The target is a choline/carnitine acyltransferase domain-containing protein from Protostomia.

Target sequence: MARFLFFTEFQLDDKSKNFITEALIKYKKITDSLDINLLEFLDFGRNTCKKHKVSPDSIMQLAFQIAHYKLNKRFVSTYESCSTAAFKHGRTETMRPCTVETKAVCLDISSKDKPAREFIVEKIKKCSALHGQLIKEAAMGQGFDRHLFALRVLAEKNGKVPELYTDPAFSRLNHYVLSTSTLNSDALMLGAFGPVVPDGYGIGYSIWNDRLGSIVSNYRDHSDGAGYIQCLEQALRDLYDCLK

Starting nanobody, numbered sequentially along the chain: EVQLLESGGGLVQAGDSLRLSCAASGRTNGVYTMGWFRQAPGKEREFVAAIKWYSDNTYYADSVKGRFTISRDNAKNTVYLQMNSLKPEDTAIYYCAALTILISSGRFTESQFDYWGQGTQVTVSS

Predicted structure:
């Protein structure tokens, strides 16, 4: 499976945008089965999230889930790499940003008979608070997936693999259709990640003071990347319309 | 690579109508927005209208709202600009343009568009 990394700096001038575009074309030719789609969302960014006391990262993760639900009408496992200032020397943790609370917002936003805006905003704020708690837990080594891994290692030492780890439901839980990572850098292109499952999406994203950006990769014949990024734009707009 | 070919320009009288066409060919599956810009003699190229390729969202410059209508025919990979109630100040070279990045703004600038046609002249006499 071919993987590549790239990054889009949204404050770049036209000459820099041309270099990034040429690099994307080259990588696409090398990985013929991979589609790349870019979104530049100019309606809001970090400052609006701060004004409404919600985490910008939580809003992005919620938008990814809403976009997938709008497109495919099902909820899927999401991977987010957890990187904080508390981590040293390349230590990373993973977290699962898809929760009962985020699913509730996805349903409300996608409903023909939407609840009143105030009720949706209250749920968005719950999602943001829970997201922050899950990141803290992952950063302190208290993440659920880390504990499950440790238990499996201990069980394998004792010559038994619990039924949990062989259950098809567990495999489906680890089928990360949405594989996401933030591209927090002022440097030149860092790239984006490919999907980790055939029907999945590799999602890089950036959060600026007044705008948001995302680079979404997918396997051309297995999922709809152009449809996904259009649903992502709409999801961000729906969230903005709720907050403002 | 996307190639854009404009047609439908010409000389008309004030108050007349014209319909411009822009046929897109090549790798069009990554085009998110098609637009029209125009450049009058001695002036900078200015935005006229845009349409999202996969939705009904349309955008217009204030100077043309109510008179111009942008539309698309996805089966023909073609965008149209219907120009009604033409004025002498509409005289310009009209350029078709394609944008391959999804941009949420309705405020479009020349620098955002990746591919351009060669232009078609529209002249509106008094």
């Amino acid at each position: 499976m071919a993987r590549f990394l790239f990054f889009t700096e949204f404050q770049l001038d036209d000459k820099s945008k041309n270099f990034i575009t040429e690099a994307l074309i080259k990588y696409k030719k090398i990985t013929d089965s991979l589609d790349i789609n870019l979104l530049e969302f100019l309606d809001f960014g970090r400052n609006t999230c701060k004004k409404h006391k919600v985490s910008p990262d939580s809003i992005m993760q919620l938008a990814f889930q809403i976009a997938h639900y709008k497109l495919n009408k099902r909820f899927v496992s999401t991977y987010e790499s957890c990187s904080t200032a508390a981590f040293k020397h390349g230590r990373t943790e993973t977290m699962r940003p898809c929760t009962v609370e985020t699913k509730a917002v996805c349903l409300d936003i996608s409903s023909k008979d939407k609840p009143a805006r105030e009720f949706i905003v209250e749920k968005i704020k719950k999602c943001s608070a829970l997201h922050g708690q899950l990141i803290k837990e992952a950063a302190m080594g208290q993440g659920f997936d880390r504990h499950l891994f440790a238990l499996r290692v201990l069980a394998e030492k004792n010559g038994k693999v619990p039924e949990l780890y062989t259950d098809p439901a567990f495999s489906r839980l680890n089928h990360y259709v949405l594989s996401t990572s933030t591209l927090n850098s002022d440097a030149l292109m860092l790239g984006a990640f490919g999907p980790v499952v055939p029907d999945g999406y590799g999602i890089g994203y950036s959060i600026w003071n007044d705008r948001l950006g995302s680079i979404v990769s997918n396997y051309r014949d297995h999922s709809d990347g152009a449809g996904y990024i259009q649903c992502l734009e709409q999801a961000l707009r729906d969230l903005y319309d709720c907050l403002k | 690579e996307v190639q854009l070919l404009e047609s439908g320009g010409g000389l008309v009288q004030a108050g007349d109508s014209l319909r411009l066409s822009c046929a897109a060919s090549g790798r069009t599956n990554g085009v998110y927005t098609m637009g029209w810009f125009r450049q009058a003699p001695g002036k900078e190229r200015e935005f006229v209208a845009a349409i999202k390729w996969y939705s009904d969202n349309t955008y217009y410059a204030d100077s043309v709202k109510g008179r111009f209508t942008i539309s698309r025919d996805n089966a023909k990979n073609t965008v149209y600009l219907q120009m009604n109630s033409l004025k002498p100040e509409d005289t310009a070279i009209y350029y078709c343009a394609a944008l391959t990045i999804l941009i949420s703004s309705g405020r479009f600038t020349e620098s955002q568009f990746d591919y351009w046609g060669q232009g078609t002249q529209v002249t509106v006499s008094s």

Every structure and effect described here was computed rather than measured.

## Candidate 1: L102I

The binder's L102, in CDR3, made backbone hydrogen bonds with target strand residues L38 and E40, while its side chain lay against L39, I229, Q230 and E233. With L102I, predicted binding was probably looser than in the starting design, which remained the parent sequence. The model could not place this variant reliably. Isoleucine branches nearer the backbone, which may fit poorly between the target's strand and helix.

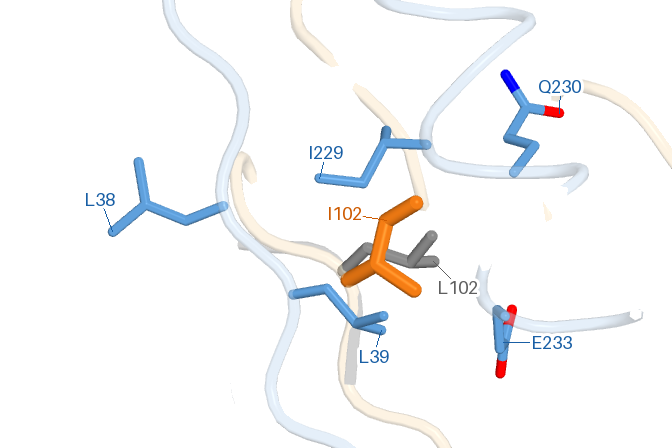
L102I beside target L38, L39, I229, Q230 and E233, with the old side chain gray, the new one orange and target residues blue. In every panel, a dashed line is a polar contact in that particular model; only those that persist from model to model count as bonds in the text.

## Candidate 2: K52P

In CDR2, K52 formed a salt bridge with target E233, close to the target's positively charged R237. In the K52P variant, the modelled bond with the target was weaker than in the parent sequence. No dependable pose emerged. Proline removes the charge and constrains the backbone, and either could have mattered.

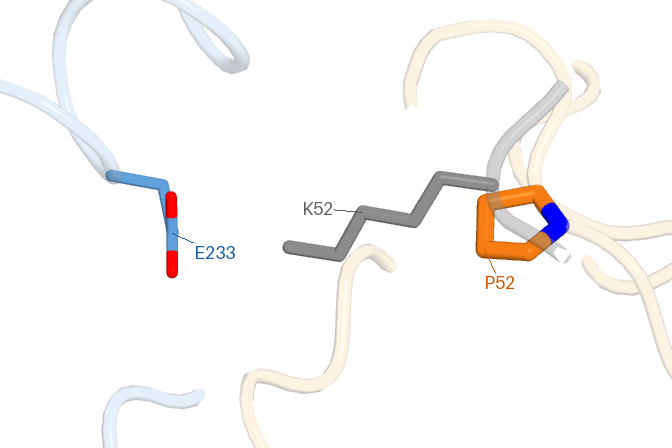
K52P beside target E233.

## Candidate 3: Y32F and K52R

The binder's Y32, in CDR1, hydrogen-bonded to target N37 and touched I229, while K52 paired with target E233. With both swapped, predicted binding improved, and this became the parent sequence.

The pose shifted. F32 lay against target N37, A226, I229 and Q230, and R52 kept the salt bridge, still near target R237. Losing the hydroxyl plausibly let the ring settle against the helix, although this candidate alone could not divide the credit between the swaps.

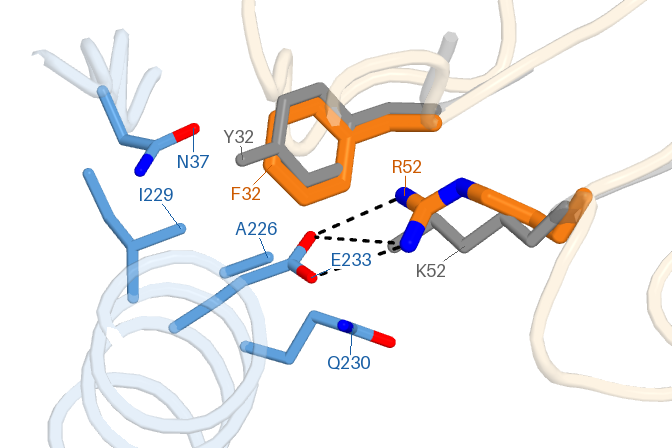
Y32F and K52R with target N37, A226, I229, Q230 and E233.

## Candidate 4: I101L

I101 in CDR3 rested on target L38. Introduced into the parent sequence, I101L produced a loss in predicted binding and was dropped. Leucine reached target L39 and E40 as well as L38, so the contacts offered no explanation: touching more of the target did not mean a better fit.

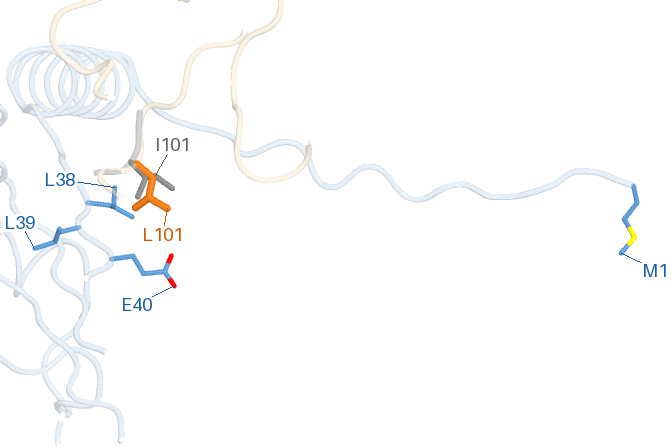
I101L with target M1, L38, L39 and E40.

## Candidate 5: L102M and S104T

The binder's L102 sat between strand and helix. Its neighbour S104 paired backbones with target E40, touched F41 and E233, and hydrogen-bonded to D43 and the backbone of L42. Together, the swaps greatly weakened predicted affinity and were discarded.

Both new residues kept the old contacts, but the binder's R52 lost its salt bridge to target E233. The longer or bulkier side chains may have disturbed the arrangement around that glutamate, which both touched.

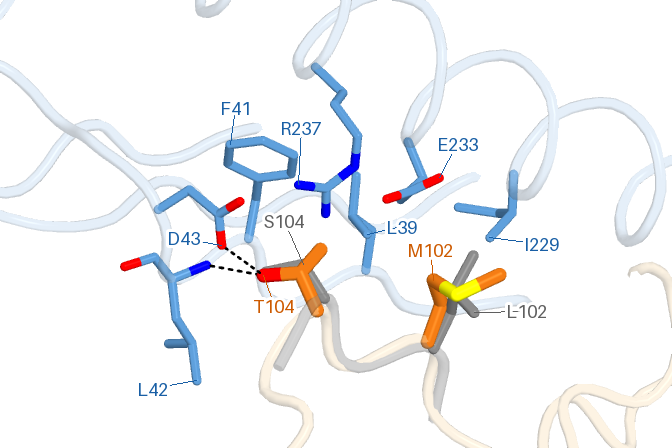
L102M and S104T with target L39, F41, L42, D43, I229, E233 and R237.

## Candidate 6: R52Q and T100Q

R52 supplied the binder's salt bridge to target E233, whereas T100 in CDR3 had no consistent contact. After these swaps, computed binding deteriorated sharply, and the parent sequence stood. The pose was uncertain. Neutral glutamine cannot form the salt bridge, a likely cost, though T100Q may have contributed.

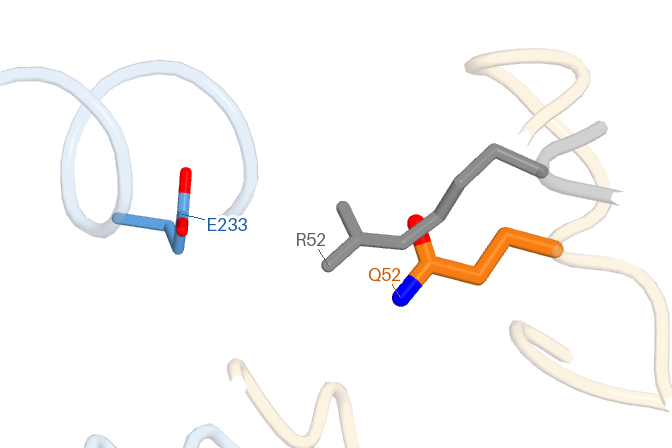
R52Q beside target E233.

## Candidate 7: Y54N and T100E

Y54 in CDR2 leaned on target Q230, and the binder's T100 had no lasting partner on the target. This pair was predicted to bind far more loosely and was set aside. Without a trustworthy pose, loss of the aromatic surface and the new negative charge in CDR3 both remained possible causes.

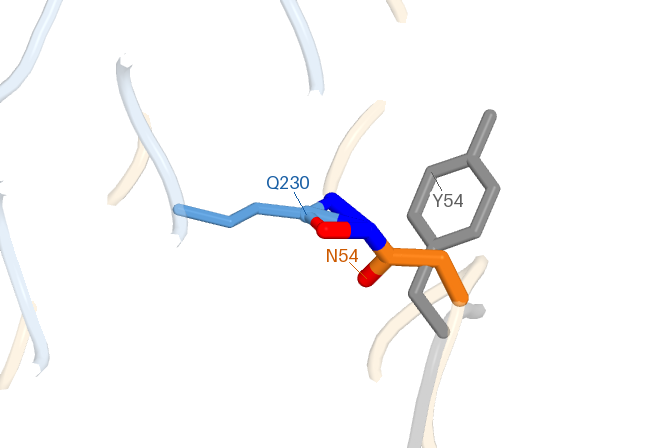
Y54N beside target Q230.

## Candidate 8: F32Y and S105A

The binder's F32 contacted target N37, A226, I229 and Q230, while S105 only grazed target L42. In the double variant, the modelled interaction was weaker, so neither swap was kept. A105 rested on target L42, and Y32 regained the hydrogen bond to target N37 but lost A226. Poorer seating of the ring was a plausible cause, though not isolated here.

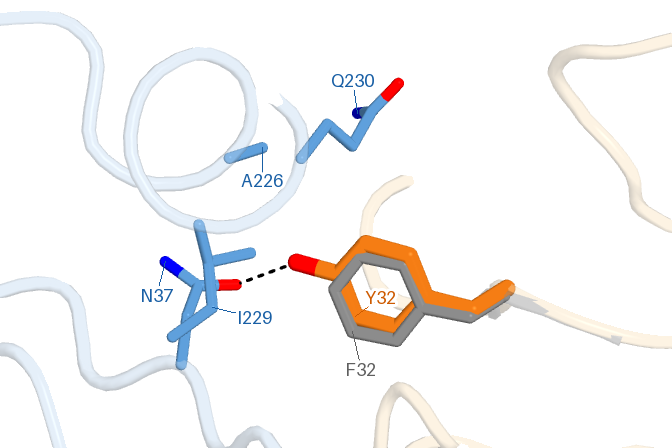
F32Y with target N37, A226, I229 and Q230, the old binder laid onto the new pose.

## Candidate 9: G30A and R52S

G30 in CDR1 made no persistent contact, and R52 paired with target E233. Relative to the parent sequence, predicted binding fell steeply, and the pair was dropped. The model found no convincing placement. As with proline and glutamine, a loss accompanied removal of the positive charge at position 52, though replacing a flexible glycine could also have strained CDR1.

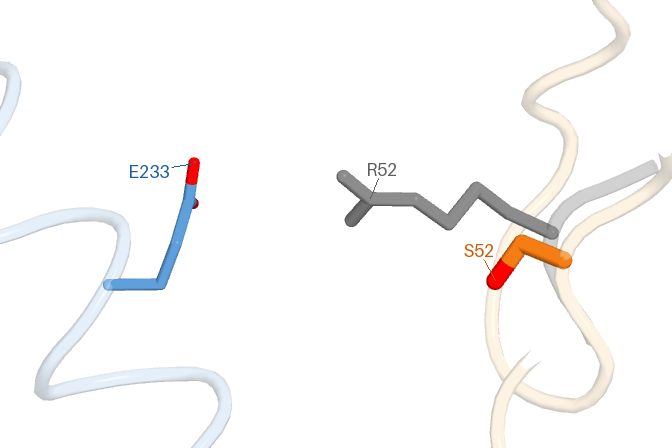
R52S beside target E233.

## Candidate 10: S104M

The binder's small S104 lay against target F41 and E233, hydrogen-bonding with E40, L42 and D43. Introducing methionine produced a large loss in computed binding, leaving the parent sequence unchanged. No reliable complex resulted. Methionine lacks the hydroxyl and is probably too large for this snug, polar site.

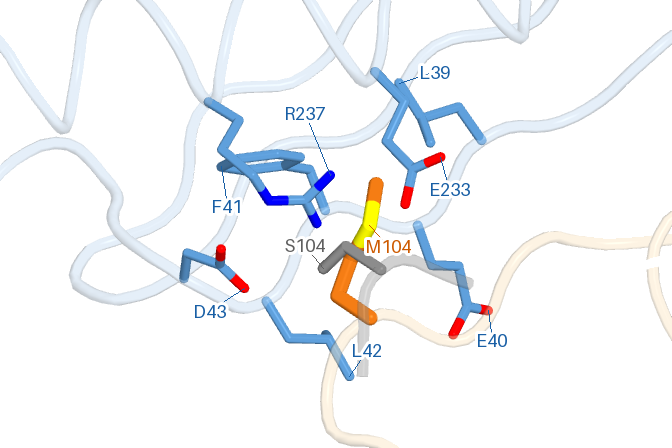
S104M laid onto the earlier design's pose, with target L39, E40, F41, L42, D43, E233 and R237.

## Candidate 11: Y54L

The binder's Y54 lay against target Q230. Swapping it for leucine weakened predicted affinity, so tyrosine stayed. L54 still touched the same residue, leaving the loss unexplained by contacts alone. A flat ring may cover that glutamine better, which would also fit the loss in the candidate carrying Y54N.

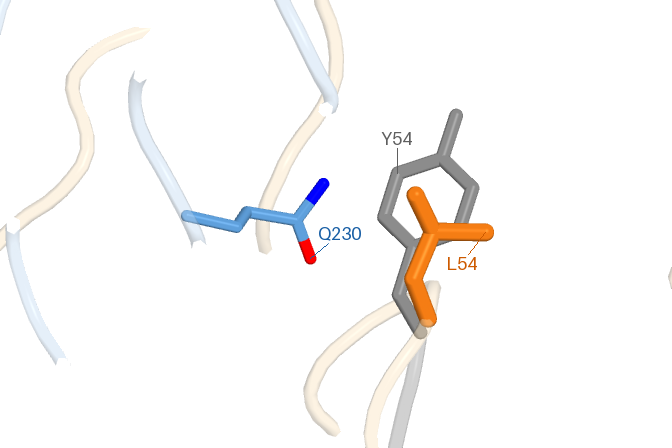
Y54L beside target Q230.

## Candidate 12: L99R

L99, at the start of CDR3, had no stable contact with the target. After L99R, modelled binding improved, and the swap joined the parent sequence. Arginine made no stable contact either, so any explanation is indirect, perhaps involving loop shape or longer-range electrostatics.

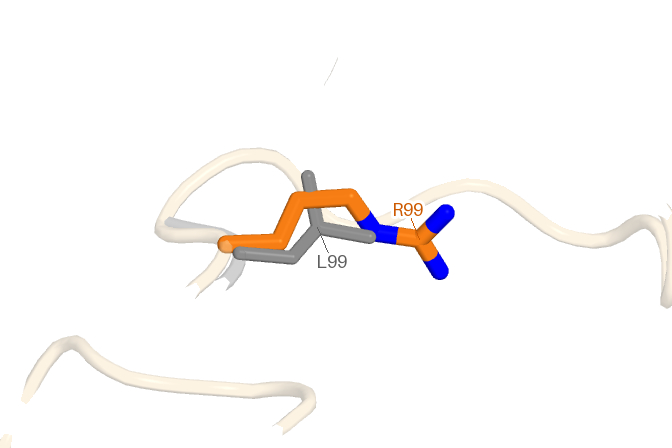
L99R, with no target residue close enough to be drawn.

## Candidate 13: T109K and Q112E

Neither T109 nor Q112, farther along CDR3, consistently touched the target. With both swapped, predicted binding was probably tighter, and both were carried forward. The new residues also stayed off the interface, so contacts did not account for the gain. Their opposite charges might help organize the loop, but neither swap was tested alone.

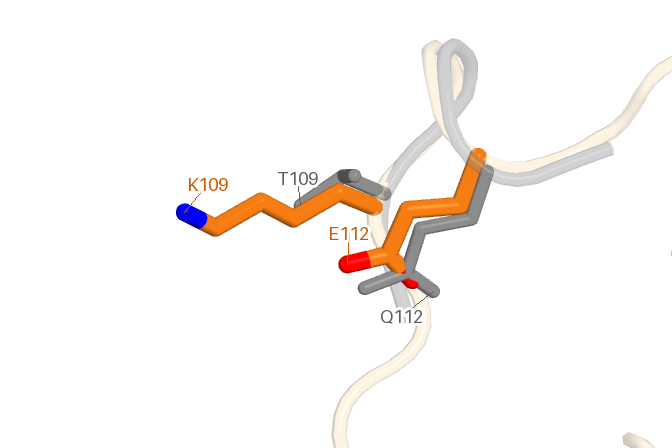
T109K and Q112E, with no target residue near enough to be drawn.

## Candidate 14: F32I and L102V

The binder's F32 and L102 both touched target I229 and Q230, as well as the adjacent strand. In this variant, the computed bond with the target was far weaker, and the parent sequence was retained. The binder could not be placed with confidence. Two smaller, beta-branched side chains probably filled this surface poorly, echoing L102I, though their separate effects were unknown.

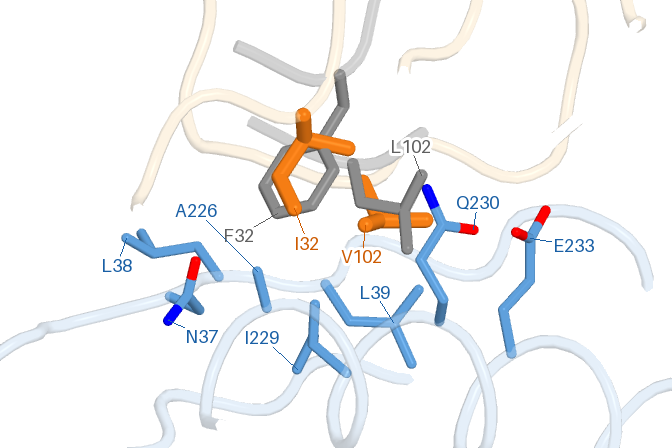
L102V and F32I with target N37, L38, L39, A226, I229, Q230 and E233.

## Candidate 15: F32Y

The binder's F32, resting on target N37, A226, I229 and Q230, was now swapped alone. Relative to the parent sequence, predicted binding deteriorated, and phenylalanine stayed. Y32 again hydrogen-bonded to target N37 and touched I229 and Q230, but not A226. With only a hydroxyl added, this suggested that the ring's fit mattered more than the hydrogen bond.

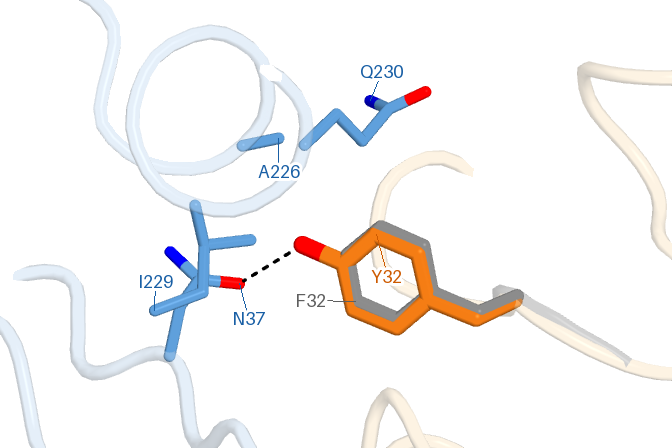
F32Y with target N37, A226, I229 and Q230, the old binder superposed on the new pose.

## The final design

The best design was candidate 13, carrying Y32F, K52R, L99R, T109K and Q112E, and it was predicted to bind far better than the start.

Final sequence: EVQLLESGGGLVQAGDSLRLSCAASGRTNGVFTMGWFRQAPGKEREFVAAIRWYSDNTYYADSVKGRFTISRDNAKNTVYLQMNSLKPEDTAIYYCAARTILISSGRFKESEFDYWGQGTQVTVSS

Its confidently modelled interface also included a salt bridge from binder R107 to target E40, and placed binder R27 near the like-charged target R220. Neither could be traced to a particular swap.

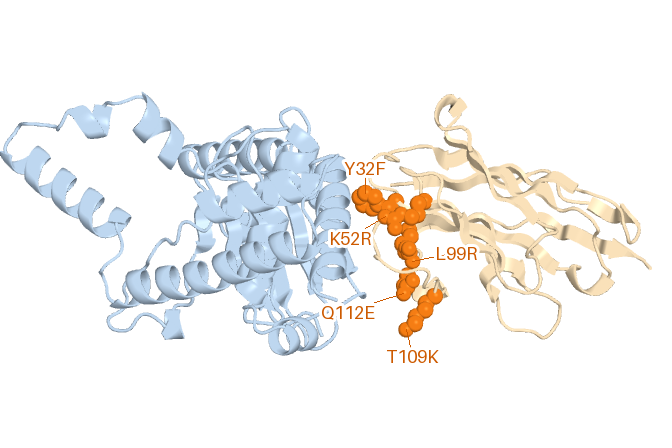
The final complex, with the target pale blue, the binder pale orange and side chains that differ from the start as orange spheres.

## What this target wants

The predictions favor a CDR3 that pairs its backbone with target L38 and E40 through binder positions 102 and 104. They prefer leucine at 102, between strand and helix, and a small serine at 104 beside target D43. Every candidate altering either fared worse, and isoleucine beat leucine at 101.

Around that core, they favor phenylalanine at binder position 32 against target A226 and I229, a long positive side chain at 52 for target E233, and tyrosine at 54 against target Q230. Away from direct contact, they favor binder R99 and the K109/E112 pair, for unresolved reasons.

On the binder, they argue against a hydroxyl on ring 32, beta-branching at 102 and bulk at 104. They also disfavor a neutral residue at 52, though that evidence came from proline or paired swaps.